Nanobody recognition of cobalamin biosynthesis protein CbiX

The target was CbiX from Betaproteobacteria, represented by this sequence: MVKKAIILFSHGARDPRWKEPIINVQKLIQAQNPEMIVELAFLELMSPTLSECIEDIISKEIYQMTLVPIFFGQGGHIREDLPKLLAACSQKYPQMDLTVKPAVGEDLGVLQAIAKYCTDQ

The starting nanobody, numbered sequentially along its chain, was: QWQLVESGGGLVQAGGSLRLSCTASGFISSVDFIGWYRQTAGNEREWVAFIDSDGNTYYADSVKGRFTISRDNAKNTVYLQMNSLKPEDTAVYYCAAQIFIRGKPYIYWGQGTPVTVSS

The two are predicted to dock like this:
């Protein structure tokens, strides 16, 4: 069986508590998929960066990866910067098979959960 | 390391109930998740239910409303109450504990207890 990795990619912040909700998502995915590799990566201000994360996964001889951007909005910087980062990584590691999912804020199921949360007692 | 011992499996008619127990050698309050997985022949293990360190419970869609997970921290034991059993619930049930250390998961598995649900 070919091992696969999921990369939870988010912005990052100076406050280390920023990543706590993302770590909780990581833990839930791991509990439901105990043989899967689930890693966190950050755009800035926290380690690892996306390229560091990809390099670490490849060092474990895992070449199939799914990138999940943990963003609500489609800011121009993310839309422009992320493709450049991914192109550089793909050029450096041509054996990598990287799938990029839409950001979580684009998913209807996620939006419906947020709406429910806002109105629940 | 961690040792997990399951009990309570067996043969039951469809519509019946079973209660599985899993006793751990380590403190179950110190793990990130502890719970139950199941495996049918020729398939990968699938999650069934687990409890996190805060006591929140999680259920796979296929068992929600029929199965109840609970824990007794004083006895270091996790229970799976399985009601309204269906032939599709036939599997080997495994207890597992998951702990994260610096973002890396460590998973400890029990030996498994077979459950057969006859029609």
């Amino acid at each position: 069986m070919v091992k696969k990795a999921i990369i939870l990619f988010s912005h990052g912040a100076r406050d280390p508590r920023w990543k706590e909700p993302i770590i909780n998502v990581q833990k839930l995915i791991q509990a439901q998929n105990p043989e899967m590799i689930v890693e966190l990566a950050f755009l800035e201000l926290m380690s690892p960066t996306l390229s560091e994360c990809i390099e670490d996964i490849i060092s474990k001889e895992i070449y199939q990866m799914t990138l999940v951007p943990i963003f609500f909005g489609q800011g121009g910087h993310i839309r422009e910067d992320l493709p450049k980062l991914l192109a550089a990584c793909s050029q450096k590691y041509p054996q990598m098979d990287l799938t990029v999912k839409p950001a979580v804020g684009e998913d209807l199921g996620v939006l419906q959960a947020i709406a429910k949360y806002c109105t629940d007692q | 390391q961690w040792q997990l011992v399951e009990s309570g499996g067996g043969l039951v008619q469809a519509g019946g109930s079973l209660r599985l127990s899993c006793t751990a050698s380590g403190f179950i309050s110190s793990v990130d998740f502890i719970g139950w997985y199941r495996q049918t022949a020729g398939n990968e293990r699938e999650w069934v239910a687990f409890i996190d360190s805060d006591g929140n419970t999680y259920y796979a869609d296929s068992v929600k409303g029929r199965f109840t997970i609970s824990r007794d921290n004083a006895k270091n034991t996790v229970y799976l109450q399985m009601n309204s059993l269906k032939p599709e619930d036939t599997a080997v049930y495994y207890c597992a504990a998951q702990i994260f250390i610096r973002g890396k998961p460590y998973i400890y598995w029990g030996q498994g207890t077979p459950v057969t649900v006859s029609s």

All structures and outcomes described here were computed, and none was measured.

Design 1. The mutation G103S added a small polar side chain to the nanobody's CDR3, where glycine had only grazed target Q26. The design ranked about level with the starting nanobody, which remained the current lead. Serine brushed Q26 just as lightly, suggesting that this peripheral position had room for it but offered little in return.

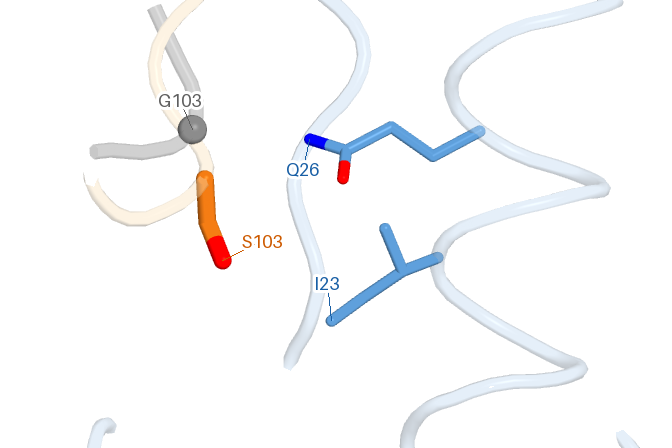
G103S beside target I23 and Q26, with the old residue in gray, the new one in orange and target residues in blue. Throughout, dashed lines are the polar contacts of just the one model drawn; the discussion ignores those that don't recur across predictions.

Design 2. In CDR2, F50L replaced a phenylalanine that rested against target A31 and Q32. Predicted binding was improved, and this design became the current lead. L50 touched only A31, while binder Q98 gained a close contact with that same alanine. The smaller hydrophobic side chain may have let the target helix settle more snugly against the nanobody.

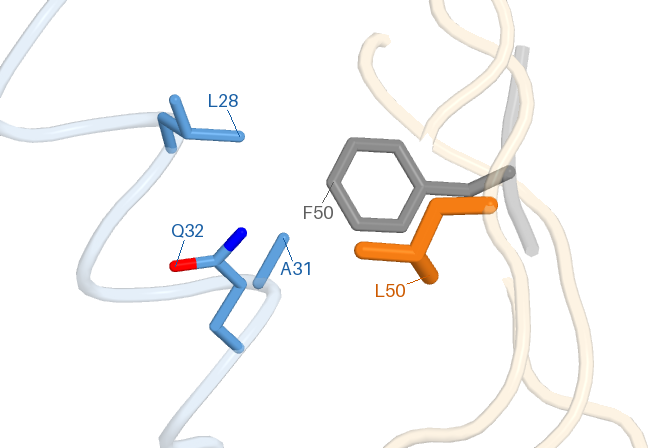
F50L with target L28, A31 and Q32.

Design 3. L50Y exchanged the new leucine, which touched target A31, for tyrosine. The design scored below the current lead. Y50 reached both A31 and Q32 and hydrogen-bonded to the latter. Other contacts formed too, but binder F33 lost target K27 and L28, and binder Y58 also left L28. The bulky ring probably disturbed the neighboring fit by more than a hydrogen bond could repay.

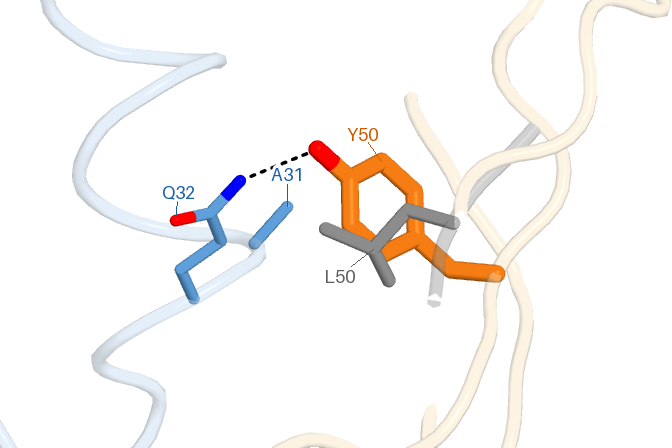
L50Y with target A31 and Q32.

Design 4. The CDR1 mutation D32Y removed an aspartate that lay against target K27 and formed a salt bridge with it. This design ranked far lower than the current lead. It could not be placed reliably on the target, so its contacts were unknown. Loss of the charge pair was a plausible cause, perhaps compounded by the size of tyrosine.

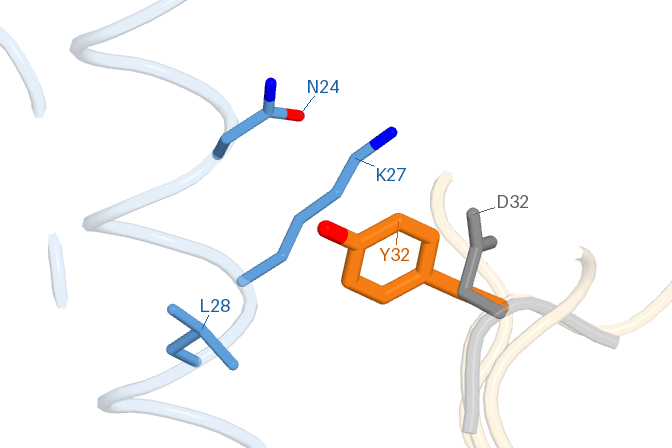
D32Y near target N24, K27 and L28.

Design 5. Q98F changed a CDR3 glutamine that contacted target Q30 and A31 and hydrogen-bonded to the A31 backbone. Predicted binding was essentially unchanged, and the current lead kept Q98. Phenylalanine preserved contact with both residues but could not supply the hydrogen bond. Its broader nonpolar surface may have made up the difference.

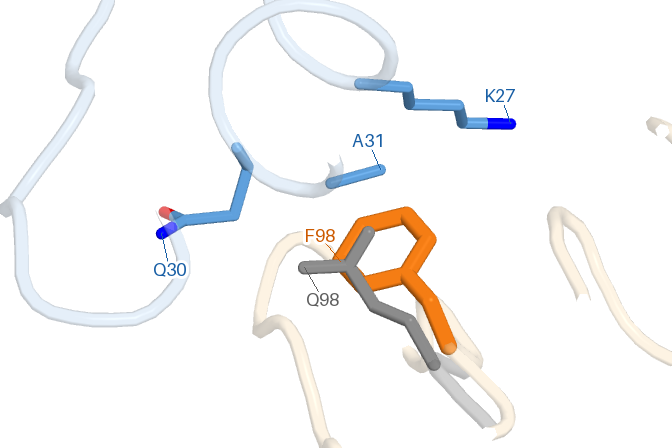
Q98F beside target K27, Q30 and A31.

Design 6. L50N put a polar amide of similar size in place of the leucine facing target A31. The design ranked lower than the current lead. N50 made only glancing contact with the alanine. A methyl group offers an amide no hydrogen-bonding partner, so the benefit of leucine probably depended on its hydrophobicity as well as its size.

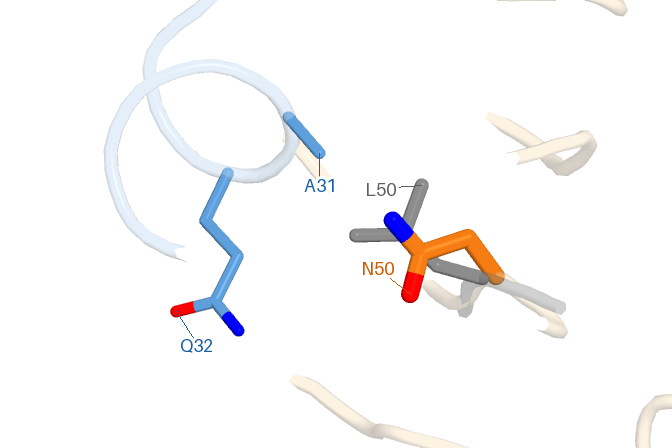
L50N with target A31 and Q32.

Design 7. In CDR2, Y58I replaced a tyrosine that leaned on target L28. The design scored about the same as the current lead and was not carried forward. I58 touched target Q32 instead, and binder K104 came near the similarly charged target K60. One modest contact apparently substituted for another, with no evident net cost from the neighboring lysines.

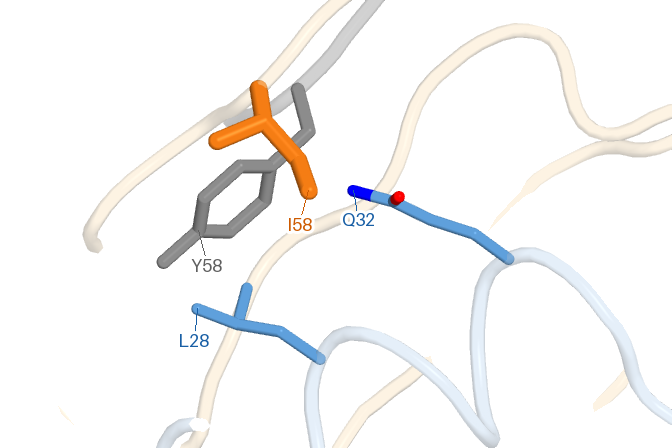
Y58I with target L28 and Q32.

Design 8. G103K introduced a long, positively charged side chain at the CDR3 glycine that skimmed target Q26. Predicted binding was reduced relative to the current lead. K103 lay close to target K19, another positive residue. Since serine had been tolerated here, repulsion between the lysines seemed a likelier explanation than the loss of glycine itself.

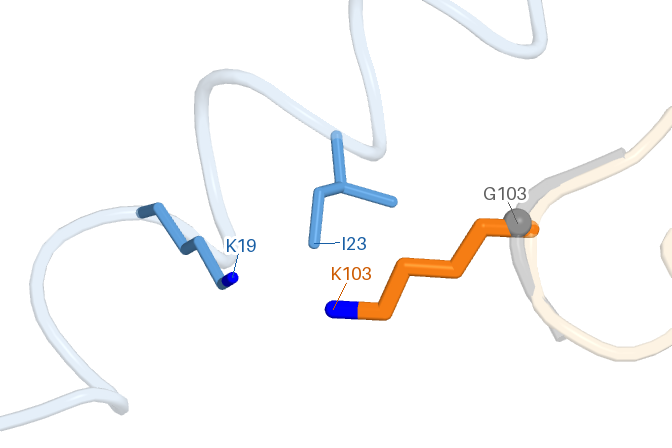
G103K near target K19 and I23.

Design 9. D32W substituted tryptophan for the CDR1 aspartate paired with target K27. The design scored far below the current lead, and no dependable binding arrangement emerged. Like tyrosine, tryptophan was large and uncharged, so the result again suggested that an aromatic ring could not stand in for the salt bridge.

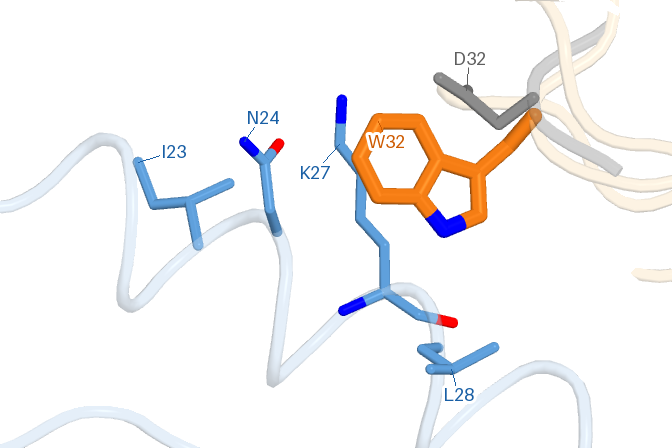
D32W laid onto the earlier design's pose, with target I23, N24, K27 and L28.

Design 10. F33V shortened a CDR1 side chain whose ring spanned target K27, L28 and A31. The ranking hardly moved, and the current lead retained F33. Valine reached only A31, while binder framework residue Y37 gained a close contact with that alanine. A small hydrophobic group thus appeared sufficient, possibly with help from Y37.

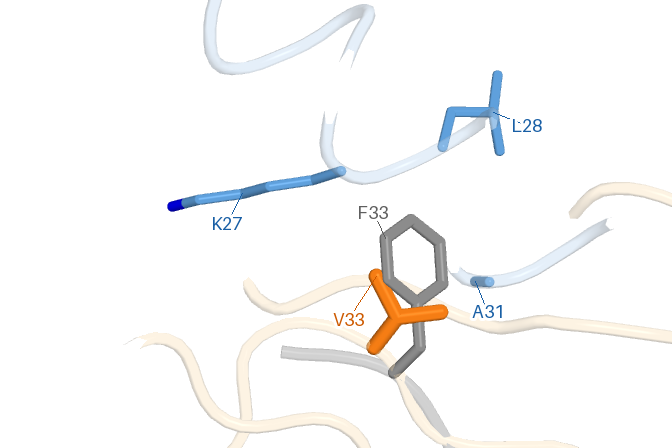
F33V beside target K27, L28 and A31.

Design 11. D32K reversed the charge of the binder residue that formed the salt bridge to target K27. Compared with the current lead, predicted binding was greatly reduced. The placement of the nanobody was too uncertain to assign contacts. The mutation presumably removed an attraction to K27 and may have introduced repulsion as well.

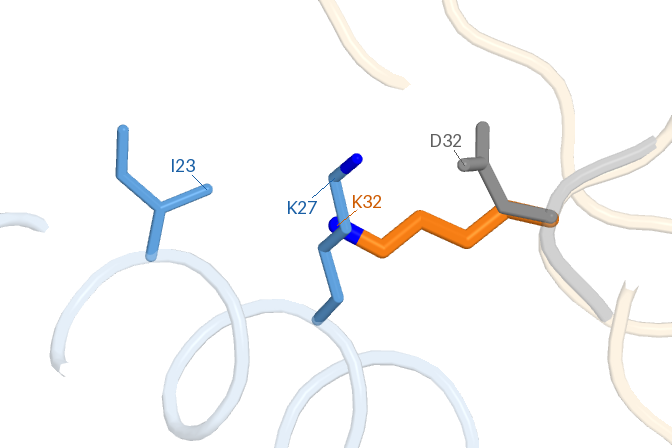
D32K laid onto the earlier design's pose, with target I23 and K27.

Design 12. F33E placed a carboxylate where the binder's phenylalanine had covered target K27, L28 and A31. The design ranked far lower than the current lead and yielded no trustworthy model of the complex. Although K27 offered a nearby positive charge, L28 and A31 were nonpolar. The cost of stripping water from glutamate against that surface could explain why it fared so differently from valine.

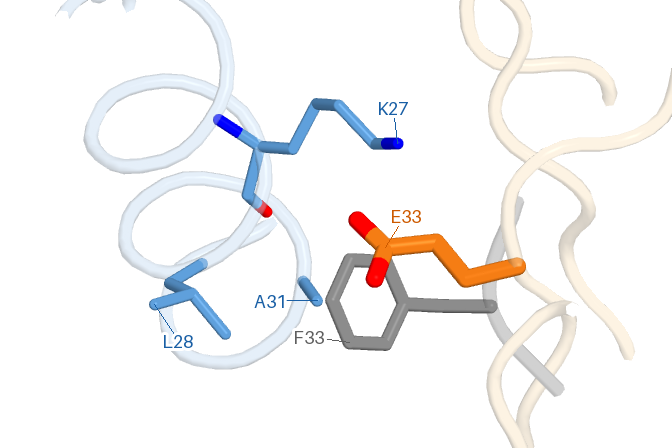
F33E with target K27, L28 and A31.

Design 13. In CDR3, F100W enlarged an aromatic side chain that touched target K27 and Q30 in the current lead. The design ranked higher and became the new lead, carrying F50L/F100W. W100 kept both contacts and also reached target Q26. The broader indole ring probably covered more of the surface formed by these long side chains along the helix.

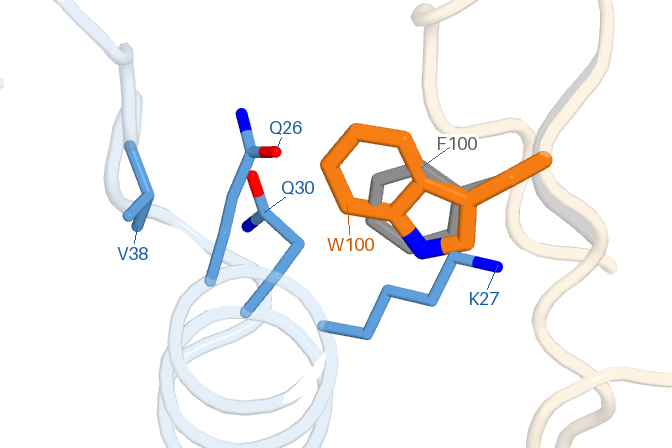
F100W with target Q26, K27, Q30 and V38.

Design 14. D32Y was tried again, now alongside W100, replacing the aspartate that still paired with target K27. It scored far below the current lead. This time the contacts could be read: Y32 lay against K27 and hydrogen-bonded to target N24. These interactions apparently fell well short of replacing the salt bridge.

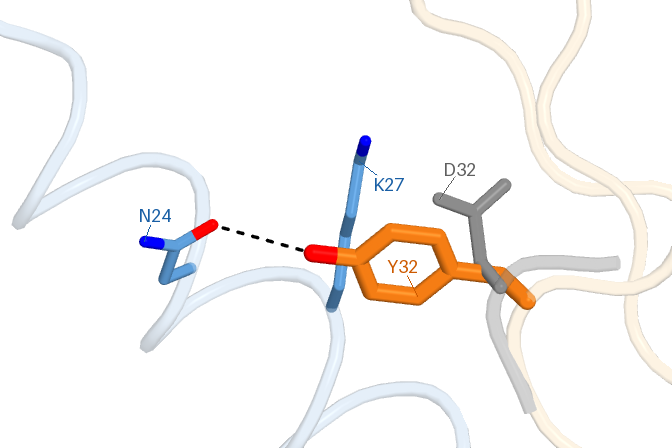
D32Y beside target N24 and K27.

Design 15. W100T exchanged the CDR3 ring covering target Q26, K27 and Q30 for a small polar side chain. Predicted binding was sharply reduced from that of the current lead. Of those partners, T100 retained only K27. Binder E44 gained contact with target E35, and binder P105 with target Q26, but these seemed poor compensation for the lost aromatic surface.

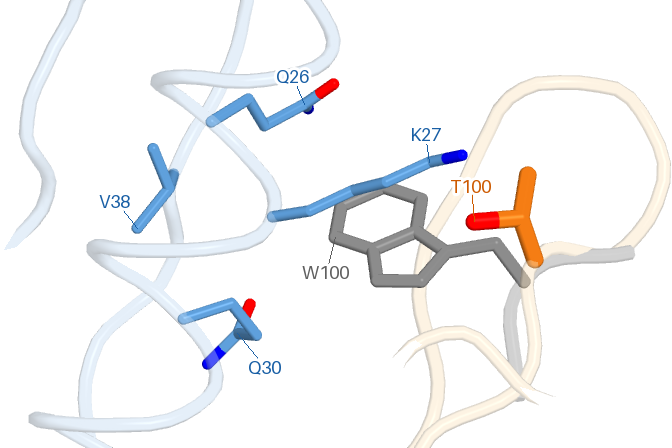
W100T with target Q26, K27, Q30 and V38.

Design 16. F33S replaced the CDR1 phenylalanine resting on target K27, L28 and A31 with serine. The design ranked lower than the current lead. S33 made no consistent target contact, and the nanobody shifted. The salt bridge to target K27 passed from binder D32 to D52, while binder W47 met A31 and binder Y58 met K27. Binder Q98 lost its contact with target Q30 and a hydrogen bond to the K27 backbone. A hydrophobic residue at position 33, even one as small as valine, probably helped hold the original orientation.

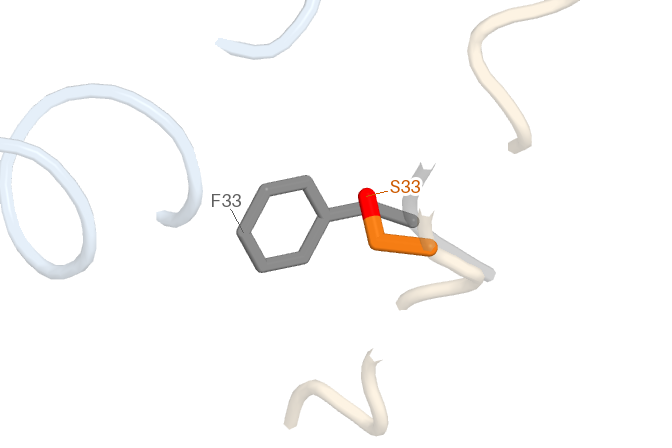
F33S, with the old binder laid onto the new pose.

The best design overall was design 13, F50L/F100W, which ranked far higher than the starting nanobody and had a confidently predicted interface. Its sequence was: QWQLVESGGGLVQAGGSLRLSCTASGFISSVDFIGWYRQTAGNEREWVALIDSDGNTYYADSVKGRFTISRDNAKNTVYLQMNSLKPEDTAVYYCAAQIWIRGKPYIYWGQGTPVTVSS

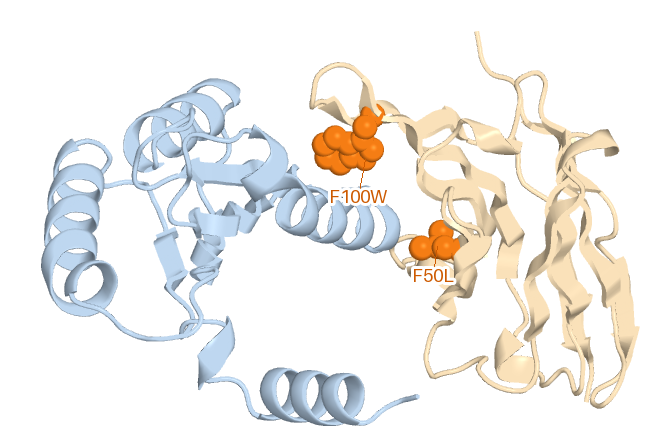
The whole F50L/F100W complex, with the target in pale blue, the binder in pale orange and the mutated side chains as orange spheres.

The predictions favored a binder that combined a charge pair with well-fitted nonpolar contacts along the target helix from Q26 to Q32. At binder position 32 they favored aspartate opposite target K27, and at position 100 a broad aromatic ring, preferably tryptophan, over Q26, K27 and Q30. Target A31 was best served by leucine at binder position 50 and a hydrophobic residue, either phenylalanine or valine, at position 33. Binder positions 58 and 98 tolerated the single substitution tried at each. Binder Y37, W47, P105, I107 and W109 completed the modelled interface around target Q30, A31, Q32 and P34, but their preferences went untested.

The changes to avoid, by the same predictions, were aromatic or positive residues at binder position 32, acidic or small polar residues at 33, and a small polar residue at 100. An aromatic ring or an amide at 50 was also disfavored, as was a positive charge at 103 near target K19.